The target is ribosome maturation factor RimM from Deferribacter.

Target sequence: MRALFFYKMDYIKIGIIKNSHGLDGEVKVLPVTEYPELFETLEVLMLAKETEIVKALRVSSVRQHNEFYLIKFENIDDIETAKKLSGYNIMYPANLLPELDENEYYWFEIKGFKVFDMENNFVGELEDYEETGSVEAFRIKSENEYFLISNNPYHVLKIDKINKRIVINRDGLISEDI

Starting antibody Fv, with heavy chain (HC) and light chain (LC) each numbered sequentially: VH: QVQLQESGPGLVKPSETLSLTCTVSGFSVTASMIHWVRQAPGKGLEWLGVIFSFGFTGYNTPFTSRLTISVDTSKNQFSLKLSSVTAADTAVYYCARQIITYFGHWGQGTLVTVSS VL: EIVLTQSPDFQSVTPKEKVTITCRASQSVKKLLHWYQQKPDQSPKLLIKHASKLESGIPSRFSGSGSGTDFTLTINSLEAEDAATYYCQQLGRRGTTFGQGTKLEIK

This is the structural model for those sequences.
Amino acid sequence: MRALFFYKMDYIKIGIIKNSHGLDGEVKVLPVTEYPELFETLEVLMLAKETEIVKALRVSSVRQHNEFYLIKFENIDDIETAKKLSGYNIMYPANLLPELDENEYYWFEIKGFKVFDMENNFVGELEDYEETGSVEAFRIKSENEYFLISNNPYHVLKIDKINKRIVINRDGLISEDI
Amino acid sequence: QVQLQESGPGLVKPSETLSLTCTVSGFSVTASMIHWVRQAPGKGLEWLGVIFSFGFTGYNTPFTSRLTISVDTSKNQFSLKLSSVTAADTAVYYCARQIITYFGHWGQGTLVTVSS
Amino acid sequence: EIVLTQSPDFQSVTPKEKVTITCRASQSVKKLLHWYQQKPDQSPKLLIKHASKLESGIPSRFSGSGSGTDFTLTINSLEAEDAATYYCQQLGRRGTTFGQGTKLEIK
């Protein structure tokens, strides 16, 4: 089972501005998306400091250079101004993502699904998810208890969109109530 | 679910301004990329322009002097105004939502006739 | 501006035939070429995205191929309901363009 995206916010990161390029205000952008073609077509890019979108800039030119895009923004015309953009993330609206394949889903599609173990015992409902470093976990609500389980193929065995249910391996459940 | 619905007057007099709205639901208006496309009777599809993040717009070159695309986030509406219309502006007008590089969702279209 | 030229403009076809429609771009669009079907009095409907990916809910008799400047839409074993006008489309930073359309008519 593979999920392309699980998001808490309206936006996803599609690229990272690594550094300036040349003297005329170009920046070097690393694509981190399944849709790198966005950088060739988007007229405006939304820039975020970490996860907070702080500005939007109109693209004046784009060219591909190995695994990077070299992007020129309107009114960013020198190396000093371009350097200030280093480290910004480039964001894309999550609600404009394409329809996923049968075995893939977005968070908004599966929130509220009923969660069962391998013996078909009810565990709870999918309430939320967390990202902690490189680890994603599902938060499952059962009565007034919360459980976490890592989103990996060993613990999350099946997500059934038709029947609106999730099958898990109980081995990874961690109680969150203290 | 995503929905788009065009509306406006069916008849506009020559030299006046054509005004249309596209009412949307099922997605965030502020993060949207909404295109306007028209089709004259018996003719092909003609791209007019787009509105996207922070009110940025792009217009097809023949329309840059006559076309205004805008958004009203409080009403979940996108608007098109085309000034100084002639009979050549008679068409079905569509709004469409961009997904990556293609138009994944279209309104039903609304016919506008320019006639005395 | 990228010009998309379709061929043919019109074709009269018999059910169960294989139909091929081409789209040629004036410059490379890589795989960013999409196909739409428009039936009379309806809005366009997405058929194929990124040259060859079939949109969900579209019958498997539709397929697409190509990259760069030359693209093909194929309808294998045409059905009467496929009578429609077909458009190719690309979008770049300077906006979108459509092919002029290919009208398919059944016998």

All structures and binding outcomes described here are computed predictions, not measurements.

## Design 1

The HC F52K and Y102L substitutions reduce predicted affinity relative to the starting design, the first reference. In CDR-H2, HC Phe52 rests against target Glu43 and Val44, while HC Tyr102 in CDR-H3 only grazes target Pro98. Lysine could in principle pair with the glutamate, but the variant cannot be placed reliably, so the cause of the loss is unknown.

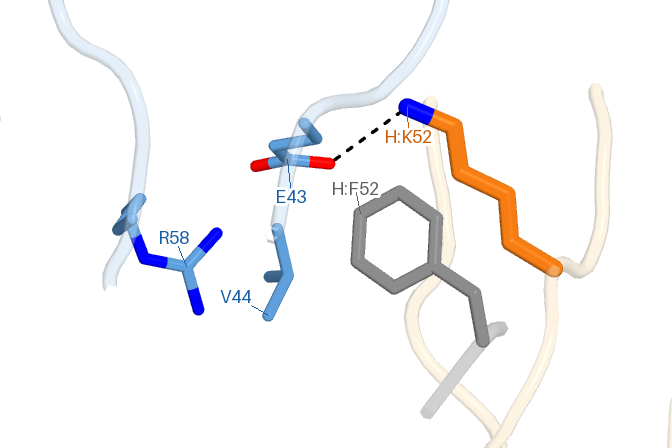
HC F52K beside target Glu43, Val44 and Arg58, with the old side chain gray, the new one orange and target residues blue. Dashes in these pictures mark polar contacts in a single prediction; the text counts only contacts that most of the models share.

## Design 2

The HC S32K, F54V and R97F variant is predicted to bind far worse. In the reference, HC Ser32 in CDR-H1 contributes little contact, HC Phe54 in CDR-H2 covers target Met46, Ile53 and Ala56, and HC Arg97 in CDR-H3 hydrogen-bonds to the backbone of target Asn95. The new arrangement is uncertain, but valine offers less nonpolar surface, and a phenylalanine side chain cannot donate that bond.

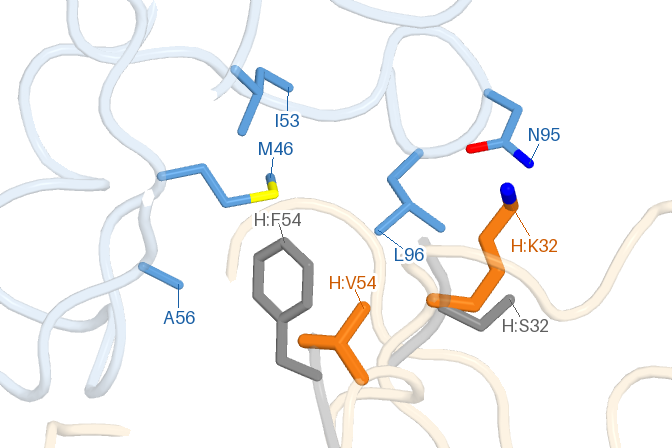
HC F54V and S32K, overlaid on the reference pose, near target Met46, Ile53, Ala56 and Leu96.

## Design 3

Grafting LC K30G and R93K onto the reference loosens its predicted grip. LC Lys30 in CDR-L1 forms a salt bridge with target Glu40 and a hydrogen bond with Gln64, while LC Arg93 in CDR-L3 lies against target Thr41 and Val59. No dependable model of the variant emerges, though removing the lysine's charge is a plausible cost.

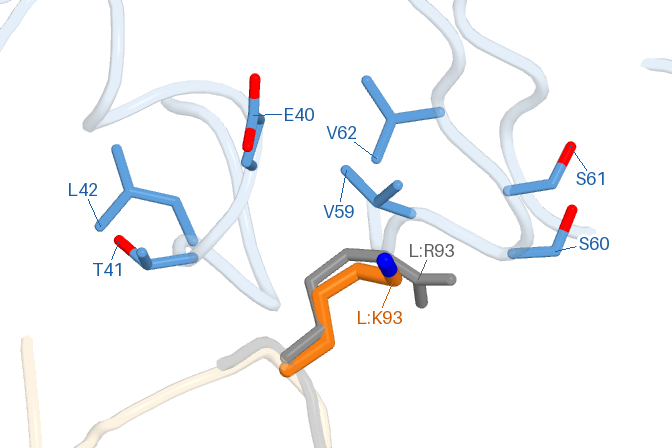
LC R93K near target Glu40, Thr41 and Val59.

## Design 4

Following HC M33I, HC F56E and LC L91S, the binder is expected to bind less tightly. Beforehand, HC Met33 in CDR-H1 contacts target Leu42, Tyr92 and Leu96, HC Phe56 in CDR-H2 meets target Val44 and Arg58, and LC Leu91 in CDR-L3 brushes target Thr41. The new contacts are unresolved, but any attraction between glutamate and target Arg58 apparently fails to rescue the combination.

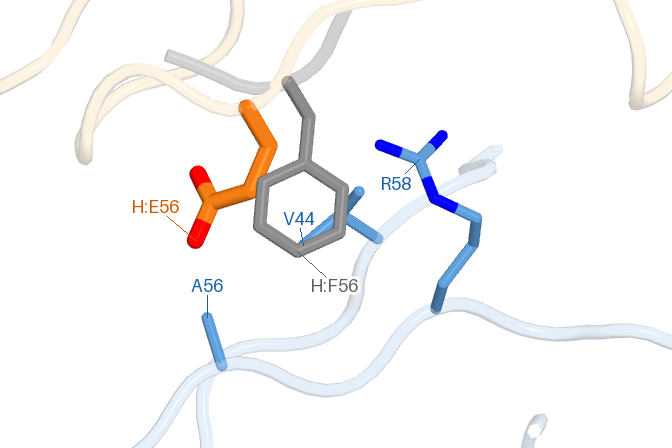
HC F56E beside target Val44, Ala56 and Arg58.

## Design 5

The HC M33K and I99W substitutions sharply reduce predicted affinity. Both original residues touch target Leu96, and HC Ile99 in CDR-H3 also reaches target Pro98. Charge and extra bulk may suit this nonpolar patch poorly, although there is no trustworthy pose to confirm it.

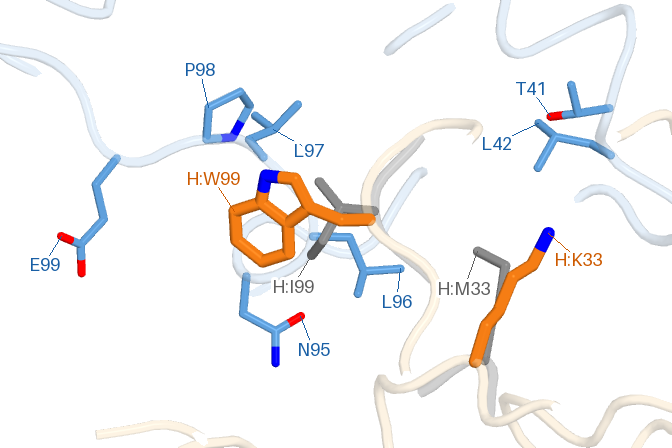
HC I99W and M33K around target Leu42, Leu96 and Pro98.

## Design 6

The HC I100L and LC G92Y variant is predicted to bind better and becomes the reference. In CDR-H3, HC Leu100 keeps the isoleucine's contacts with target Tyr35, Leu38 and Pro98, gives up those with Glu37 and Tyr92, and makes its backbone hydrogen bond to Leu96 instead of Tyr92.

In CDR-L3, where glycine only skims target Thr41, LC Tyr92 packs against target Glu40 and hydrogen-bonds to it. LC Arg93 loses contact with target Val59. The gain could come from either leucine's different branching or the added tyrosine.

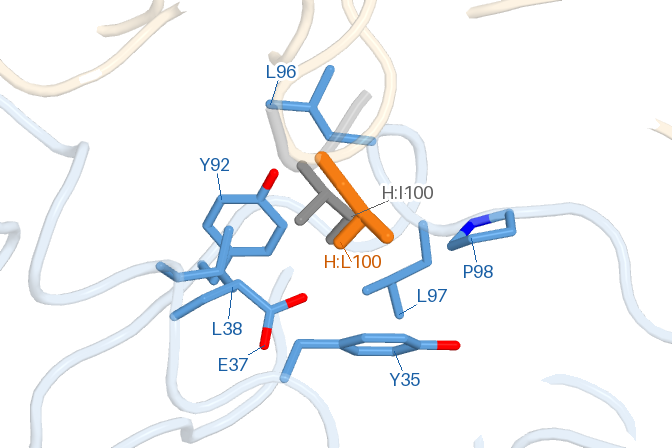
HC I100L among target Tyr35, Leu38, Tyr92, Leu96 and Pro98.

## Design 7

Adding HC A31G, HC F54N and LC L32Q to the reference weakens its modelled hold. In CDR-H1, HC Gly31 retains only a trace of the alanine's contact with target Pro93, and HC Asn54 loses the ring's packing against target Met46 and Ile53. LC Gln32 in CDR-L1 still meets target Glu37, so lost nonpolar contact on the HC side is the likelier cause.

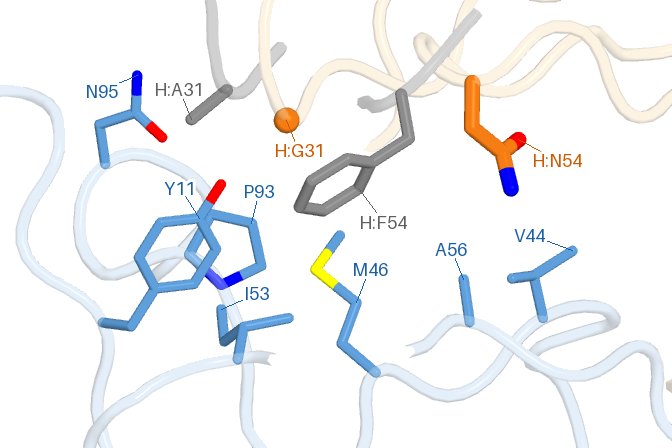
HC A31G and F54N near target Met46, Ile53 and Pro93.

## Design 8

Following HC A31L, HC F52L and LC L32I, the binder is expected to bind about as tightly as the reference, which stays in place. HC Leu31 adds target Tyr11 to Pro93, HC Leu52 adds target Glu43 to Val44, and LC Ile32 adds target Thr41 to Glu37. These extra contacts do not explain the level result.

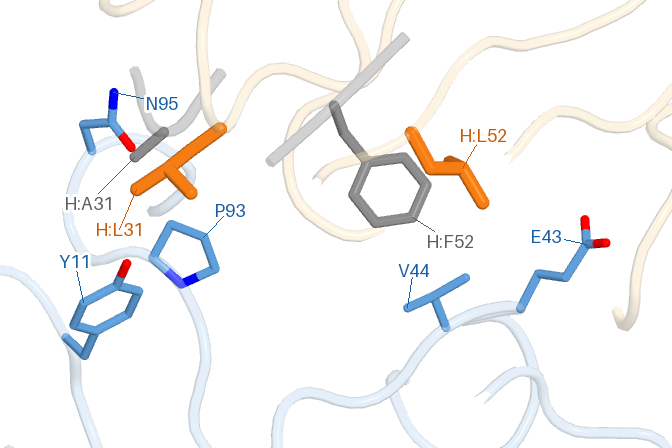
HC A31L and F52L near target Tyr11, Pro93, Glu43 and Val44.

## Design 9

The HC A31L, S53V and F103L substitutions enhance predicted affinity, and all are carried forward. HC Leu31 extends beyond target Pro93 to Phe6 and Tyr11. In CDR-H2, HC Val53 settles against target Met46, which the serine scarcely reaches. HC position 103 in CDR-H3 makes no lasting contact before or after. Fuller nonpolar coverage probably helps, but A31L also appears in the neutral design 8 and cannot take the credit alone.

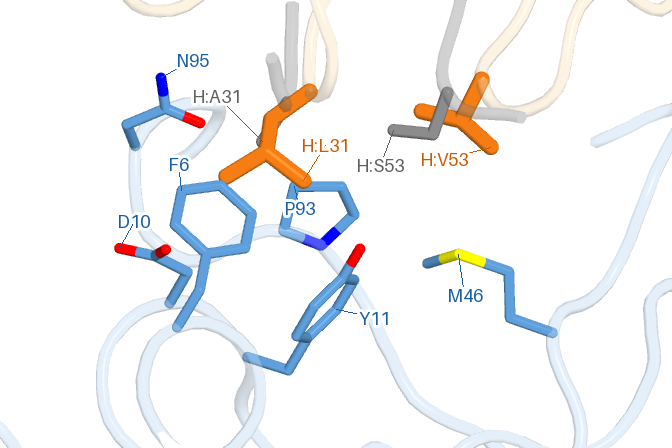
HC A31L and S53V with target Phe6, Tyr11, Met46 and Pro93.

## Design 10

The HC F52Y, F54P and F56V variant binds far worse in the prediction. HC Tyr52 preserves the contacts with target Glu43 and Val44. However, HC Pro54 loses target Met46 and Ile53, and HC Val56 keeps target Val44 but not Ala56 or Arg58. Removing these rings probably uncovers the target's strands, and proline may also distort CDR-H2.

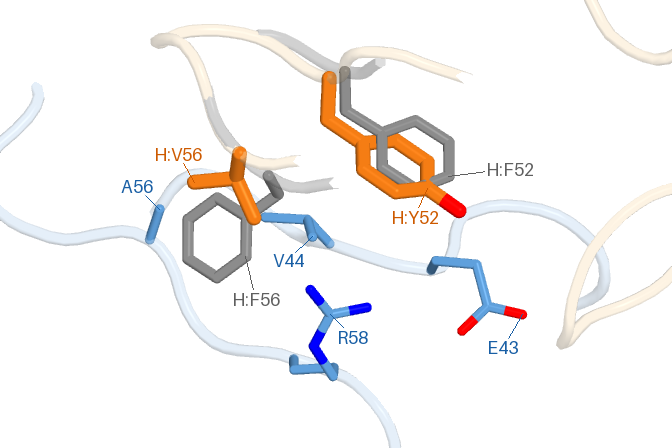
HC F52Y and F56V beside target Glu43, Val44, Ala56 and Arg58.

## Design 11

Grafting HC F27L, LC Y92M and LC R93V onto the reference leaves its predicted grip about the same, and the edits are not kept. HC position 27 in CDR-H1 hardly reaches target Asn95 either way. LC Met92 stays against target Glu40 but loses the tyrosine's hydrogen bonds. LC Val93 gains a backbone hydrogen bond with target Glu40 and packing against Thr41 and Val59, so gains and losses may cancel.

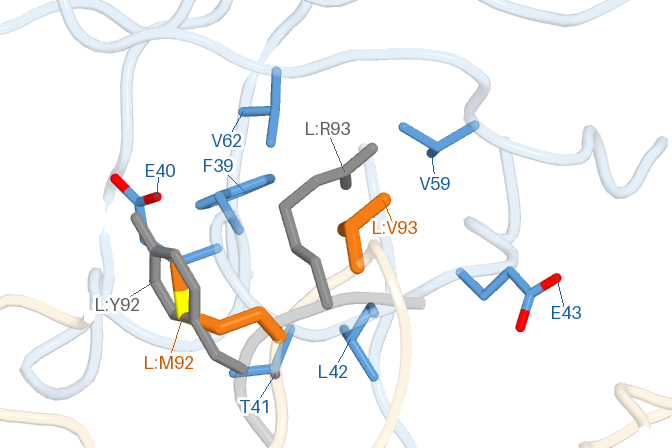
LC R93V and Y92M near target Glu40, Thr41, Val59 and Val62.

## Design 12

After HC L31W, M33Y and L100V, the binder is expected to bind much less tightly. HC Trp31 exchanges target Phe6 for Met46, and HC Tyr33 retains target Leu42 and Leu96. HC Val100 still touches target Tyr35, Leu38 and Pro98, but its backbone hydrogen bonds to Tyr92 and Leu96 disappear. That loss, or crowding by the larger CDR-H1 rings, could account for the drop.

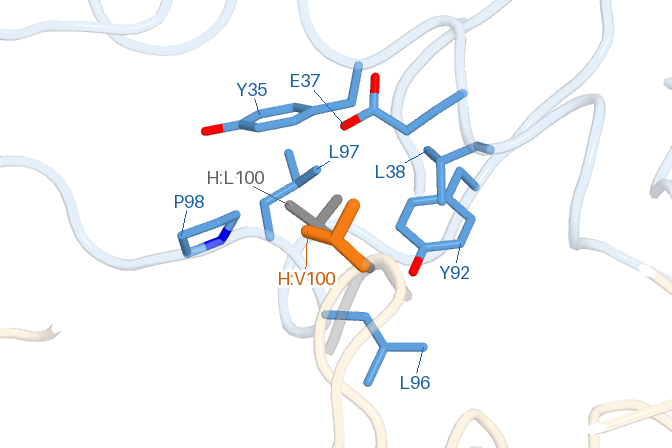
HC L100V among target Tyr35, Leu38, Tyr92, Leu96 and Pro98.

## Design 13

The HC L100R, HC T101Y and LC H50N substitutions greatly reduce computed affinity. In the reference, HC Leu100 occupies a largely nonpolar site, neighboring HC Thr101 rests on target Thr41, and LC His50 in CDR-L2 lightly touches target Glu37. The variant's placement is doubtful, but charge and bulk in CDR-H3 may disrupt the fit.

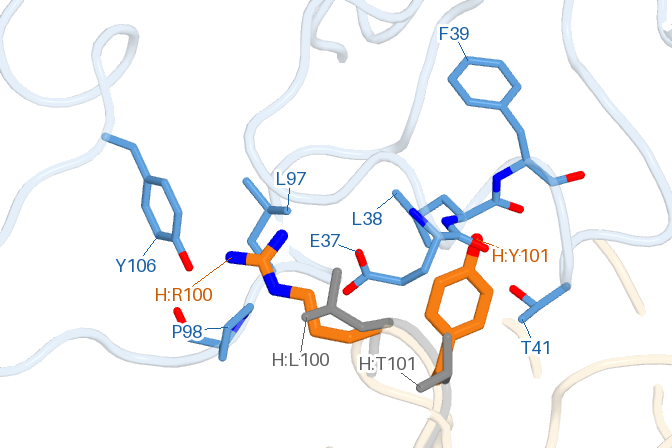
HC L100R and T101Y, overlaid on the reference pose, near target Leu38, Thr41 and Pro98.

## Design 14

The HC V53I and Y102D variant is predicted to bind worse. HC Ile53 meets target Met46 as the valine does, and HC Asp102 loses only a faint contact with target Pro98. The contacts offer little explanation. Design 1 also replaces HC Tyr102 and fares worse, so this residue may support its loop.

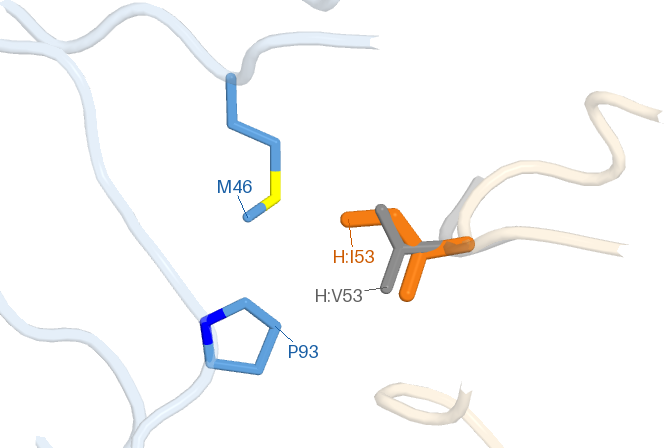
HC V53I beside target Met46 and Pro93.

## Design 15

Introducing LC K30N, K49Y and R93K into the reference loosens its modelled grip. LC Asn30 loses the salt bridge to target Glu40, and LC Lys93 trades packing against target Glu40 and Val62 for a backbone hydrogen bond with Glu40. In the framework, LC Tyr49 makes closer contact with target Pro98, apparently without compensating. As in design 3, LC positions 30 and 93 change together, so their effects cannot be separated.

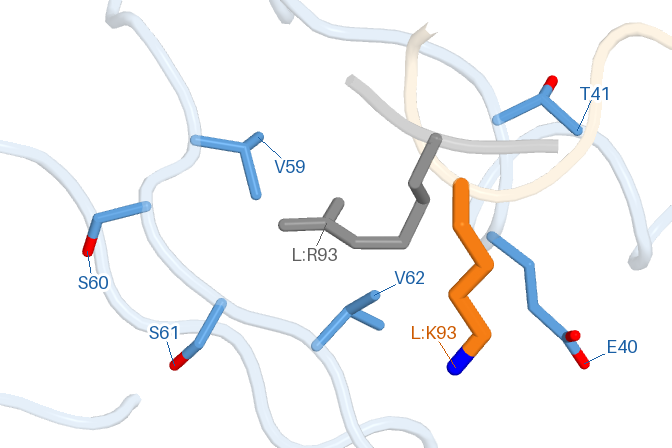
LC R93K near target Glu40, Thr41 and Val62.

## Design 16

Following HC F52L, HC G58V and LC Y92T, the binder is expected to bind more tightly and becomes the reference. HC Leu52 keeps target Glu43 but releases Val44. Also in CDR-H2, HC Val58 reaches target Glu43, where glycine has no stable contact.

LC Thr92 gives up the tyrosine's hydrogen bonds, and HC Met33 leaves target Leu42. Meanwhile, LC Leu91 and Arg93 gain target Thr41, and LC Lys30 hydrogen-bonds to target Gln64. The benefit may reflect the added valine, a resettling of the LC loops, or both.

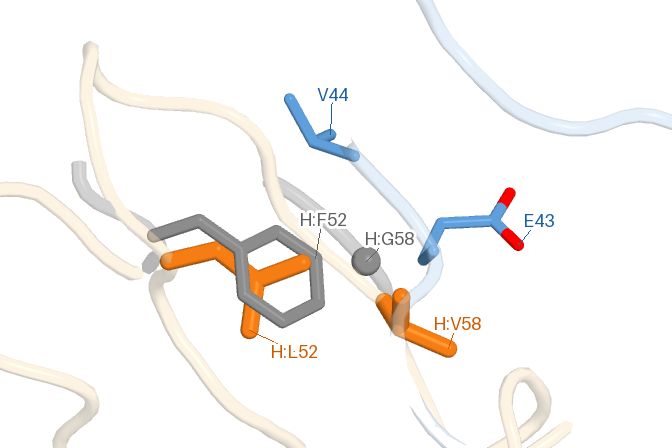
HC F52L and G58V beside target Glu43 and Val44.

## The final design and what the predictions favor

Design 16 is the best overall, with far better predicted binding than the start. It carries HC A31L, F52L, S53V, G58V, I100L and F103L, together with LC G92T.

Final sequence: VH: QVQLQESGPGLVKPSETLSLTCTVSGFSVTLSMIHWVRQAPGKGLEWLGVILVFGFTVYNTPFTSRLTISVDTSKNQFSLKLSSVTAADTAVYYCARQILTYLGHWGQGTLVTVSS VL: EIVLTQSPDFQSVTPKEKVTITCRASQSVKKLLHWYQQKPDQSPKLLIKHASKLESGIPSRFSGSGSGTDFTLTINSLEAEDAATYYCQQLTRRGTTFGQGTKLEIK

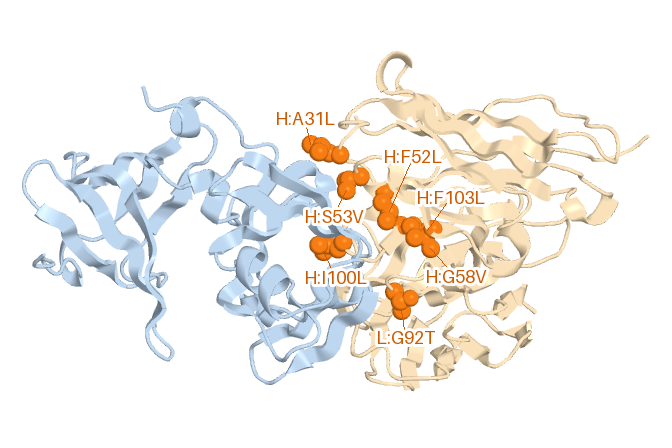
The final complex, with the target pale blue, the binder pale orange and side chains that differ from the start as orange spheres.

Because every design combines edits, preferences at single positions are inferences. On the HC, the predictions favor a broad nonpolar face. Leucine suits HC position 31, against target Tyr11 and Pro93. HC Val53, Phe54 and Phe56 cover the target's strands around Val44, Met46, Ala56 and Arg58, while HC Leu52 and Val58 meet target Glu43. HC Ile99 and Leu100 fit the patch formed by target Tyr35, Leu38, Leu96 and Pro98, with the small HC Thr101 against target Thr41.

The favored polar contacts come from basic side chains: LC Lys30 pairs with target Glu40, LC Arg93 engages target Glu43 and the backbone of Val59 and Ser60, and HC Arg97 bonds to the backbone of target Asn95. LC position 92 tolerates varied side chains.

The predictions disfavor combinations that remove the rings at HC 54, 56 or 102, replace HC Met33 or LC Lys30, shorten HC Leu100, or bring charge or much greater bulk to HC 99 through 101.